The starting design is a helical minibinder of 71 residues, modelled against a terminase small subunit from an unclassified Methylobacterium.

Target: MIETVNRKQVASHYGISLPTVDAWVRKGCPFVTRGSKGVEWEFDLAAVQDWAARFWARPTQVVTRTGLKSFSTTERAEVVKAFGHVARHIGTWAADMAVKAGGSIEIAYALNQMLCIRFADEAEAYLATRGVAEVDLVEMFCRREDEPDWQSAALEAGSTFDEDACEKFVAGIDWLKPSPEVLEVQAARLRERERTTILKDASHGR

Starting design: SIDIMEARRLTMKGEYEKAIREIAEGHRKGELTDETFEAMIEKTLYFMVFNDIPAEEALKIIEEIVKEYEQ

The binder leans mainly on its third helix. Its Leu45, Tyr46, Phe47, Val49 and Phe50 cover a surface that includes the target's Ala77, Lys81 and Met140, while its Glu42 and Asp52 form salt bridges with target Arg76 and Lys81. All structures and binding outcomes here are computational predictions, and none has been measured. Each step makes replacements in the working design, the best binder so far, and is judged against it.

The first step puts valine in place of Glu38, which has no steady contact, and histidine in place of Tyr46, which lies against target Arg76, Ala77, Val80, Val132 and Val135. The variant ranks worse and cannot be placed confidently. A smaller, more polar ring may cover those valines poorly, though either replacement could be responsible.

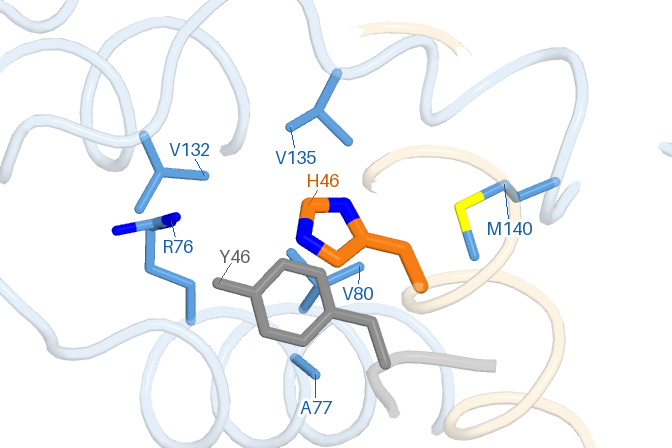
Histidine in place of Tyr46 near target Arg76, Val80 and Val135, with the old side chain gray, the new one orange and target residues blue. Only one of the repeated predictions is pictured each time, with dashes for its possible hydrogen bonds; the text follows the consensus of the predictions, so the two can differ.

Next comes tyrosine in place of Phe47, whose ring rests on target Met140. This ranks better and becomes the working design. The binder shifts, yet the new ring still meets Met140. Only a hydroxyl has been added, and the contacts do not reveal why it helps.

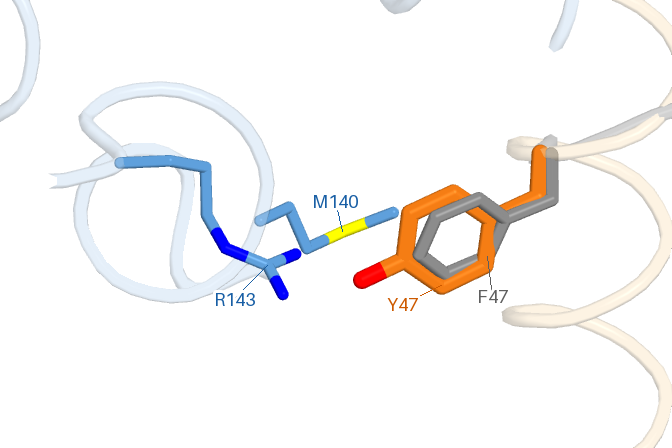
Tyrosine in place of Phe47 beside target Met140 and Arg143, with the old binder superimposed.

Phenylalanine in place of Leu45, which touches target Ala77, scores far below the working design. No reliable binding mode emerges, perhaps because a rigid ring fits badly where the binder's helix passes close to a small alanine.

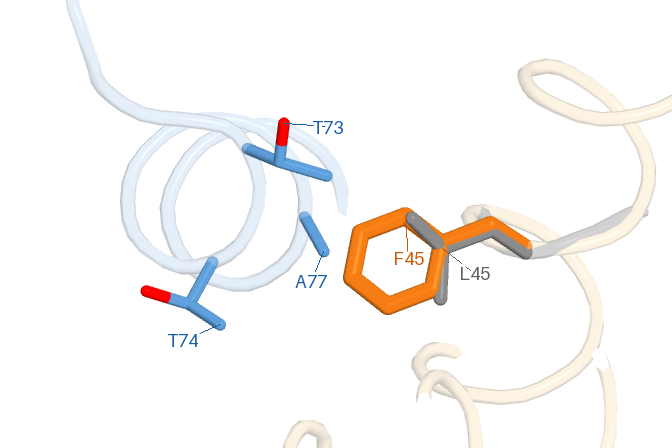
Phenylalanine in place of Leu45, overlaid on the earlier pose near target Thr73, Thr74 and Ala77.

The following step combines lysine in place of Leu45, alanine in place of Leu59 and glutamine in place of Glu63. The leucines contact target Ala77 and Thr73, respectively, and the glutamate has no steady partner. The combination ranks far worse, with an uncertain placement. A charge against nonpolar Ala77 is a plausible cost, but its effect is not isolated.

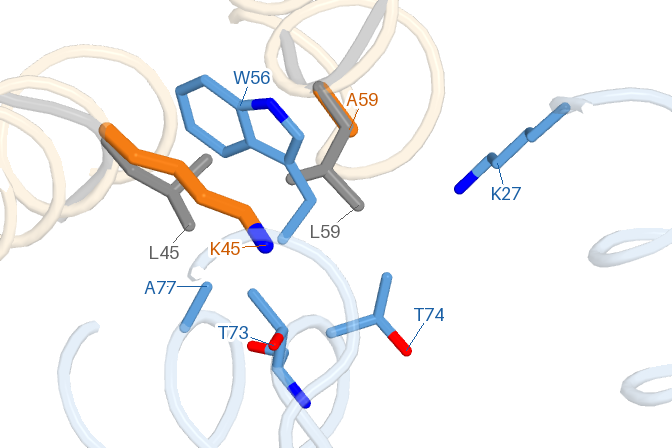
Lysine in place of Leu45 and alanine in place of Leu59, overlaid near target Thr73 and Ala77.

Aspartate in place of Glu38 then accompanies isoleucine in place of Val49 and lysine in place of Leu59. Glu38 lacks a regular contact, Val49 sits against target Ala77 and Lys81, and Leu59 meets target Thr73. The result scores far below the working design, and its position on the target is unresolved. Added bulk, added charge and aspartate's weaker preference for helices could each contribute.

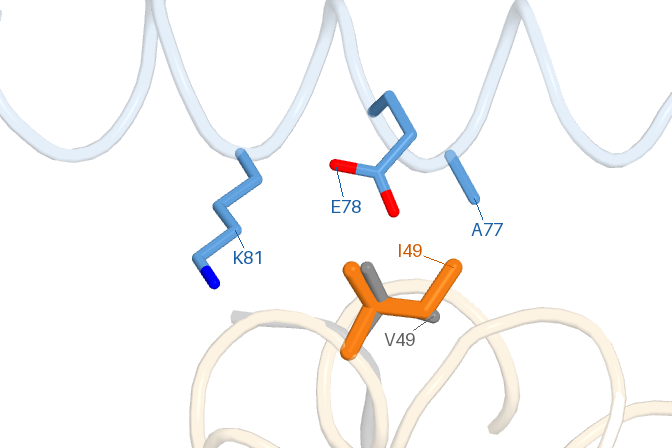
Isoleucine in place of Val49, overlaid near target Ala77, Glu78 and Lys81.

Another step introduces tyrosine in place of both Phe37, which has no steady contact, and Phe50, which lies against target Lys81, Gly84, His85 and Phe141. The pair ranks far better and is carried forward. Tyr50 covers target Gly84, Arg88, Met140 and Phe141 and forms a hydrogen bond to the Met140 backbone, while Tyr37 gains no steady partner. The binder shifts, bringing its Ile4 onto target Ala53 and Ala57 and its Met5 onto target Tyr14, although its Lys43 loses a salt bridge to target Glu139. The new hydrogen bond and the involvement of the first helix probably help, but the two tyrosines cannot be credited separately.

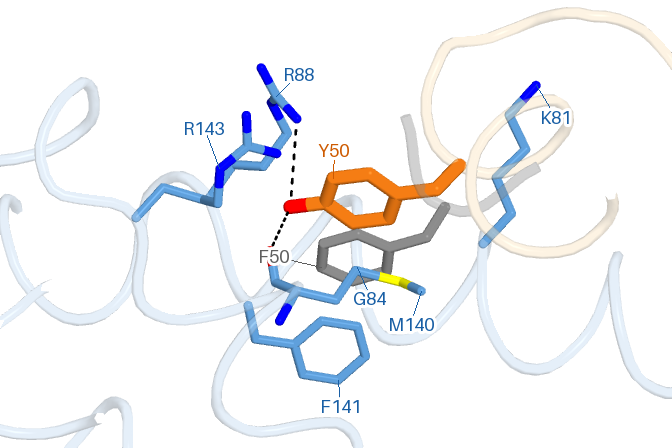
Tyrosine in place of Phe50 among target Gly84, Arg88, Met140 and Phe141, with the old binder superimposed.

With methionine in place of Tyr47, which now touches target Trp56 and Met140, the design ranks far worse. The methionine reaches target Met140 and Phe141 but leaves Trp56, and the binder moves, giving up the contacts its Ile4 and Met5 had just gained. Tyrosine's reach toward Trp56 may help hold the orientation that engages the first helix.

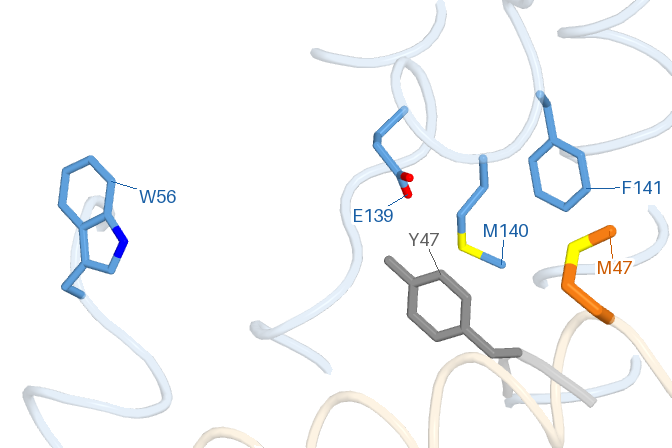
Methionine in place of Tyr47 near target Trp56, Met140 and Phe141.

The next variant has asparagine in place of Leu45, glycine in place of Tyr47 and alanine in place of Val49. The original side chains together cover target Trp56, Ala77, Glu78, Lys81 and Met140. It scores far below the working design and yields no dependable complex. Much nonpolar surface disappears at once, and glycine may also loosen the helix.

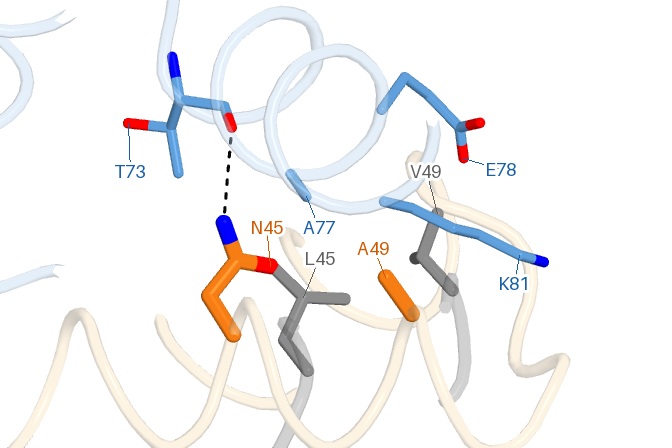
Alanine in place of Val49 and asparagine in place of Leu45 near target Ala77 and Lys81.

Glycine in place of Ala39, which touches target Pro59, is paired with phenylalanine in place of Tyr47, the neighbour of target Trp56 and Met140. Together they rank far worse. The glycine has no steady contact, the phenylalanine keeps only Met140, and the binder's Thr11 and Met12 also leave Trp56. This agrees with the earlier preference for tyrosine, though the glycine may share the blame.

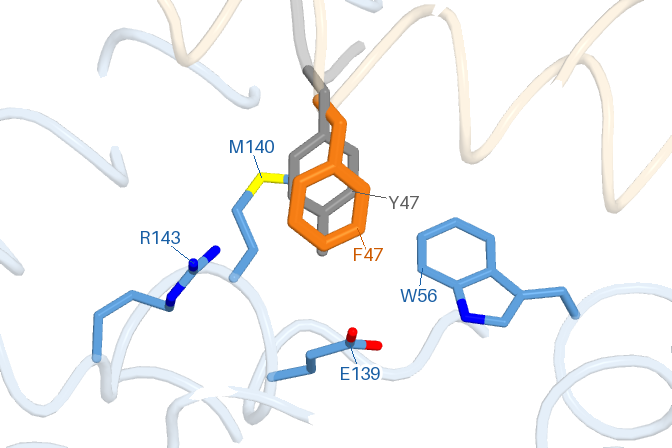
Phenylalanine in place of Tyr47 near target Trp56 and Met140.

Then come phenylalanine in place of Tyr46 and methionine in place of Leu59. The tyrosine hydrogen-bonds to target Arg76 and lies against it and Ala77, while the leucine touches target Thr74. The variant scores far below the working design. Phe46 adds contact with target Val80, Val132 and Val135 but loses the hydrogen bond, and Met59 meets target Thr73. The binder's Ile4 and Met5 also lose some of their hold, so wider nonpolar contact at one site apparently does not offset losses elsewhere.

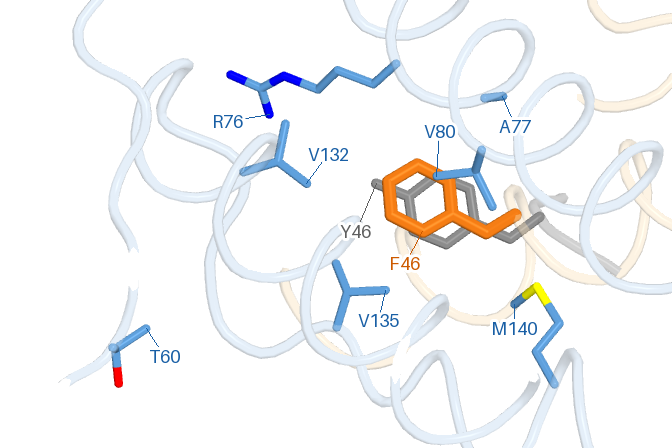
Phenylalanine in place of Tyr46 among target Arg76, Val80, Val132 and Val135.

A further step sets isoleucine in place of Val49, which contacts target Ala77, Glu78 and Lys81, and phenylalanine in place of Tyr50, which bonds to the target's Met140 backbone. This design ranks worse. Ile49 loses Glu78, and Phe50 keeps the ring's neighbours but not the bond to Met140, although it gains a backbone hydrogen bond with target Arg88. The result fits a useful role for the hydroxyl without separating it from the effect of isoleucine.

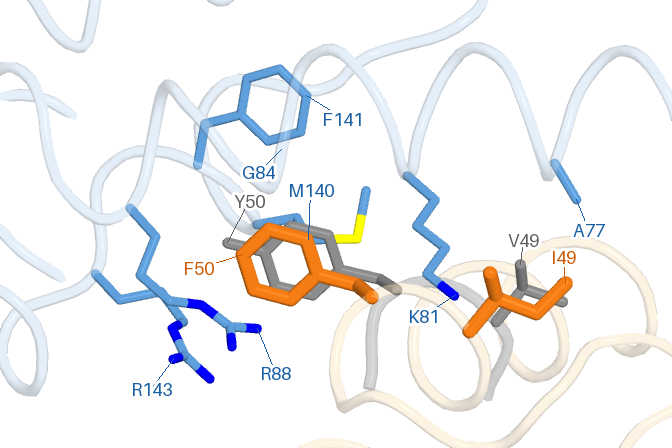
Phenylalanine in place of Tyr50 and isoleucine in place of Val49 near target Lys81, Arg88 and Met140.

Glutamine in place of Met5 arrives with proline in place of Tyr47. The methionine lies against target Tyr14, Gln49, Ala52 and Ala53, and the tyrosine against target Trp56 and Met140. The pair ranks far worse, with no trustworthy placement. Proline probably disrupts the third helix, and polar glutamine may suit the alanine patch poorly.

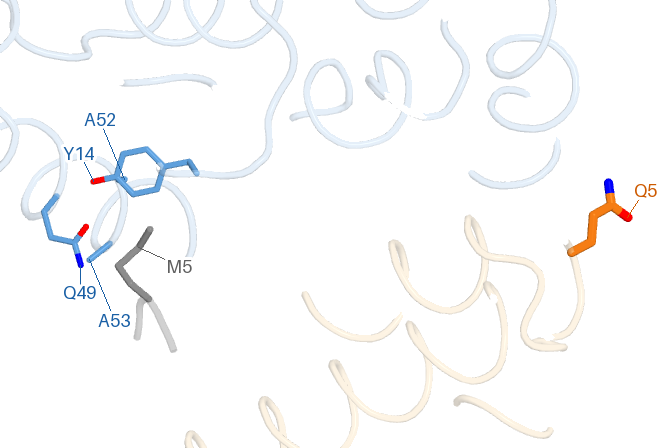
Glutamine in place of Met5, overlaid near target Tyr14, Gln49, Ala52 and Ala53.

The next step brings valine in place of Thr36, asparagine in place of Glu42 and threonine in place of Leu59. Thr36 only grazes target Ala57, Glu42 forms a salt bridge with target Arg76, and Leu59 touches target Thr74. Scoring above its parent, this becomes the working design. Val36 settles against target Ala57 and Pro59, Asn42 hydrogen-bonds to target Glu134, and Thr59 hardly reaches Thr74. The binder's Arg8 also gains target Trp24, and its Lys43 bonds to the target's Trp56 backbone. Valine plausibly suits its nonpolar neighbours, and a neutral amide can approach Glu134 without repulsion, but the gain belongs to the set.

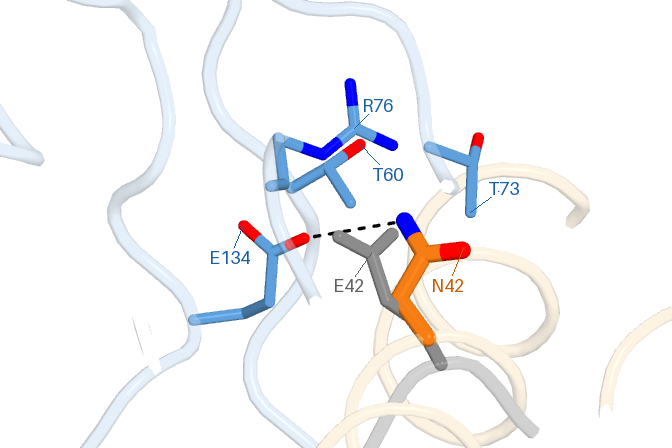
Asparagine in place of Glu42 near target Arg76 and Glu134.

Glutamate in place of Lys43, phenylalanine in place of Tyr46 and leucine in place of Asn51 follow together. Lys43 pairs with target Asp136 and bonds to the Trp56 backbone, while Tyr46 and Asn51 hydrogen-bond to target Glu134 and Arg143, respectively. The variant ranks far worse and has no convincing position on the target. Losing those polar links while setting a negative charge near Asp136 is a likely explanation.

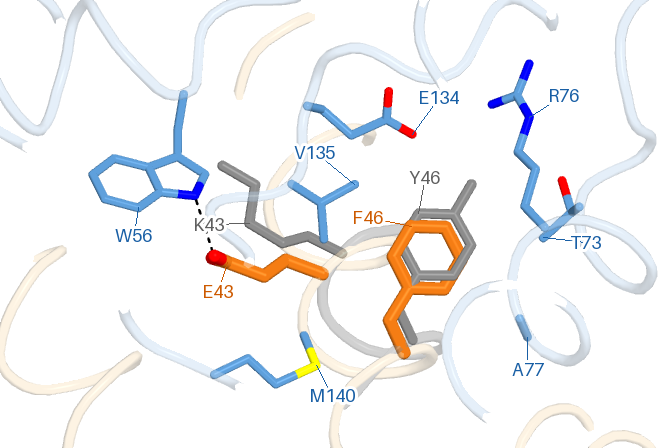
Phenylalanine in place of Tyr46 and glutamate in place of Lys43 near target Trp56, Arg76 and Glu134.

Another variant carries tryptophan in place of Arg8, isoleucine in place of Thr11 and glutamate in place of Asp52. Arg8 touches target Trp24 and Trp56 and pairs with target Glu139, Thr11 touches Trp56, and Asp52 pairs with target Lys81. It scores far below the working design. Ile11 and Glu52 keep their partners. Trp8 retains Trp56 and reaches target Tyr14 and Ile16, but leaves Trp24 and trades the salt bridge for a hydrogen bond to Glu139. The lost charge pairing may matter more than the added aromatic surface.

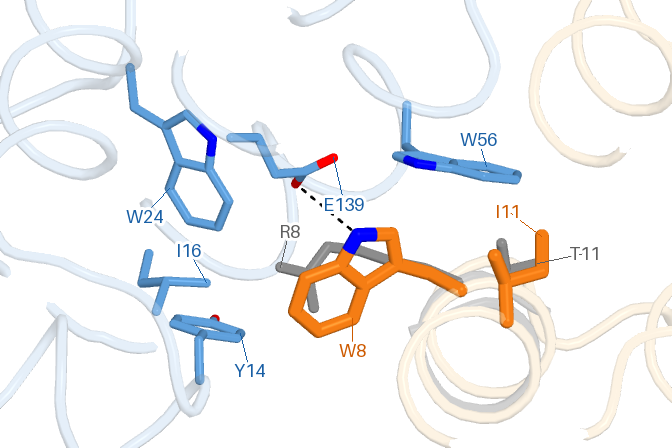
Tryptophan in place of Arg8 and isoleucine in place of Thr11 near target Trp24, Trp56 and Glu139.

Glutamine in place of Glu35 is combined with phenylalanine in place of Leu45. Glu35 touches target Pro59 and shares a backbone hydrogen bond with target Thr60, while Leu45 meets target Thr73 and Ala77. The design ranks far worse. Gln35 keeps Pro59 but loses the backbone bond, and Phe45 keeps only Thr73. As before, a ring seems ill suited to the space beside Ala77, though the glutamine may contribute.

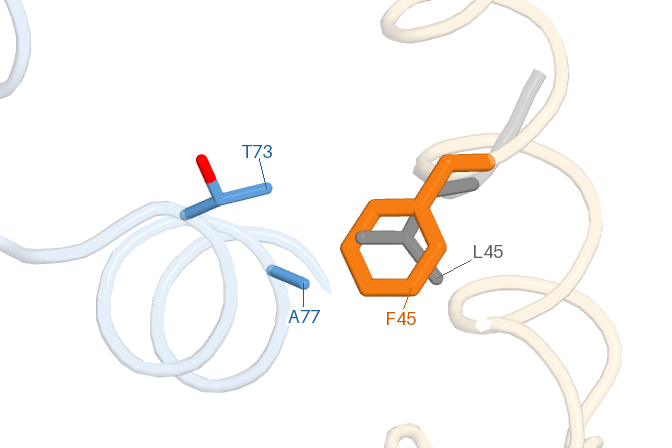
Phenylalanine in place of Leu45 near target Thr73 and Ala77.

The best design overall therefore carries Val36, Tyr37, Asn42, Tyr47, Tyr50 and Thr59. It ranks far better than the start, and its interface is predicted with confidence.

Final design: SIDIMEARRLTMKGEYEKAIREIAEGHRKGELTDEVYEAMINKTLYYMVYNDIPAEEATKIIEEIVKEYEQ

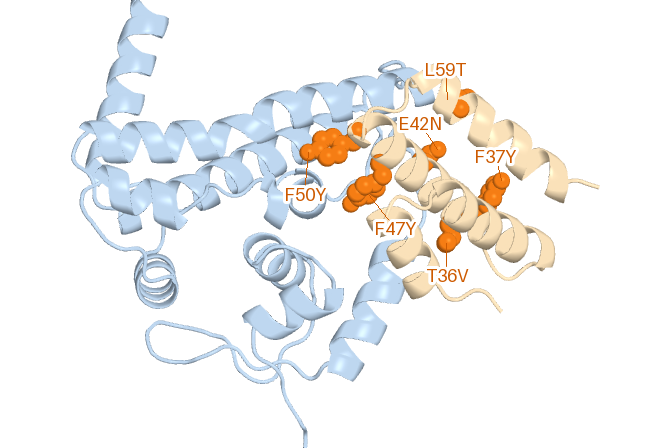
The final complex, with the target pale blue, the binder pale orange and side chains that differ from the start as orange spheres.

Against this target, the predictions favor a third helix carrying tyrosines at binder positions 46, 47 and 50. Tyr46 offers a ring and a hydrogen bond near target Arg76 and Glu134, Tyr47 spans target Trp56 and Met140, and Tyr50 covers target Gly84, Met140 and Phe141. The preference is clearest at position 47, where replacements were tested alone. Beside target Ala77, the predictions favor modest aliphatic side chains, the binder's Leu45 and Val49. The binder's Ile4, Met5, Val36 and Ala39 extend this nonpolar contact across the target's Ala53, Ala57 and Pro59.

Around these, the best design matches polar groups, with binder Arg8 facing target Glu139, Lys43 facing Asp136, Asp52 facing Lys81 and neutral Asn42 facing Glu134. The predictions disfavor a ring at binder position 45 and methionine at 47. On the weaker evidence of combined replacements, they also disfavor removing the hydroxyls of those three tyrosines, making position 45 polar, reversing the charge at 43, and putting glycine or proline into the third helix.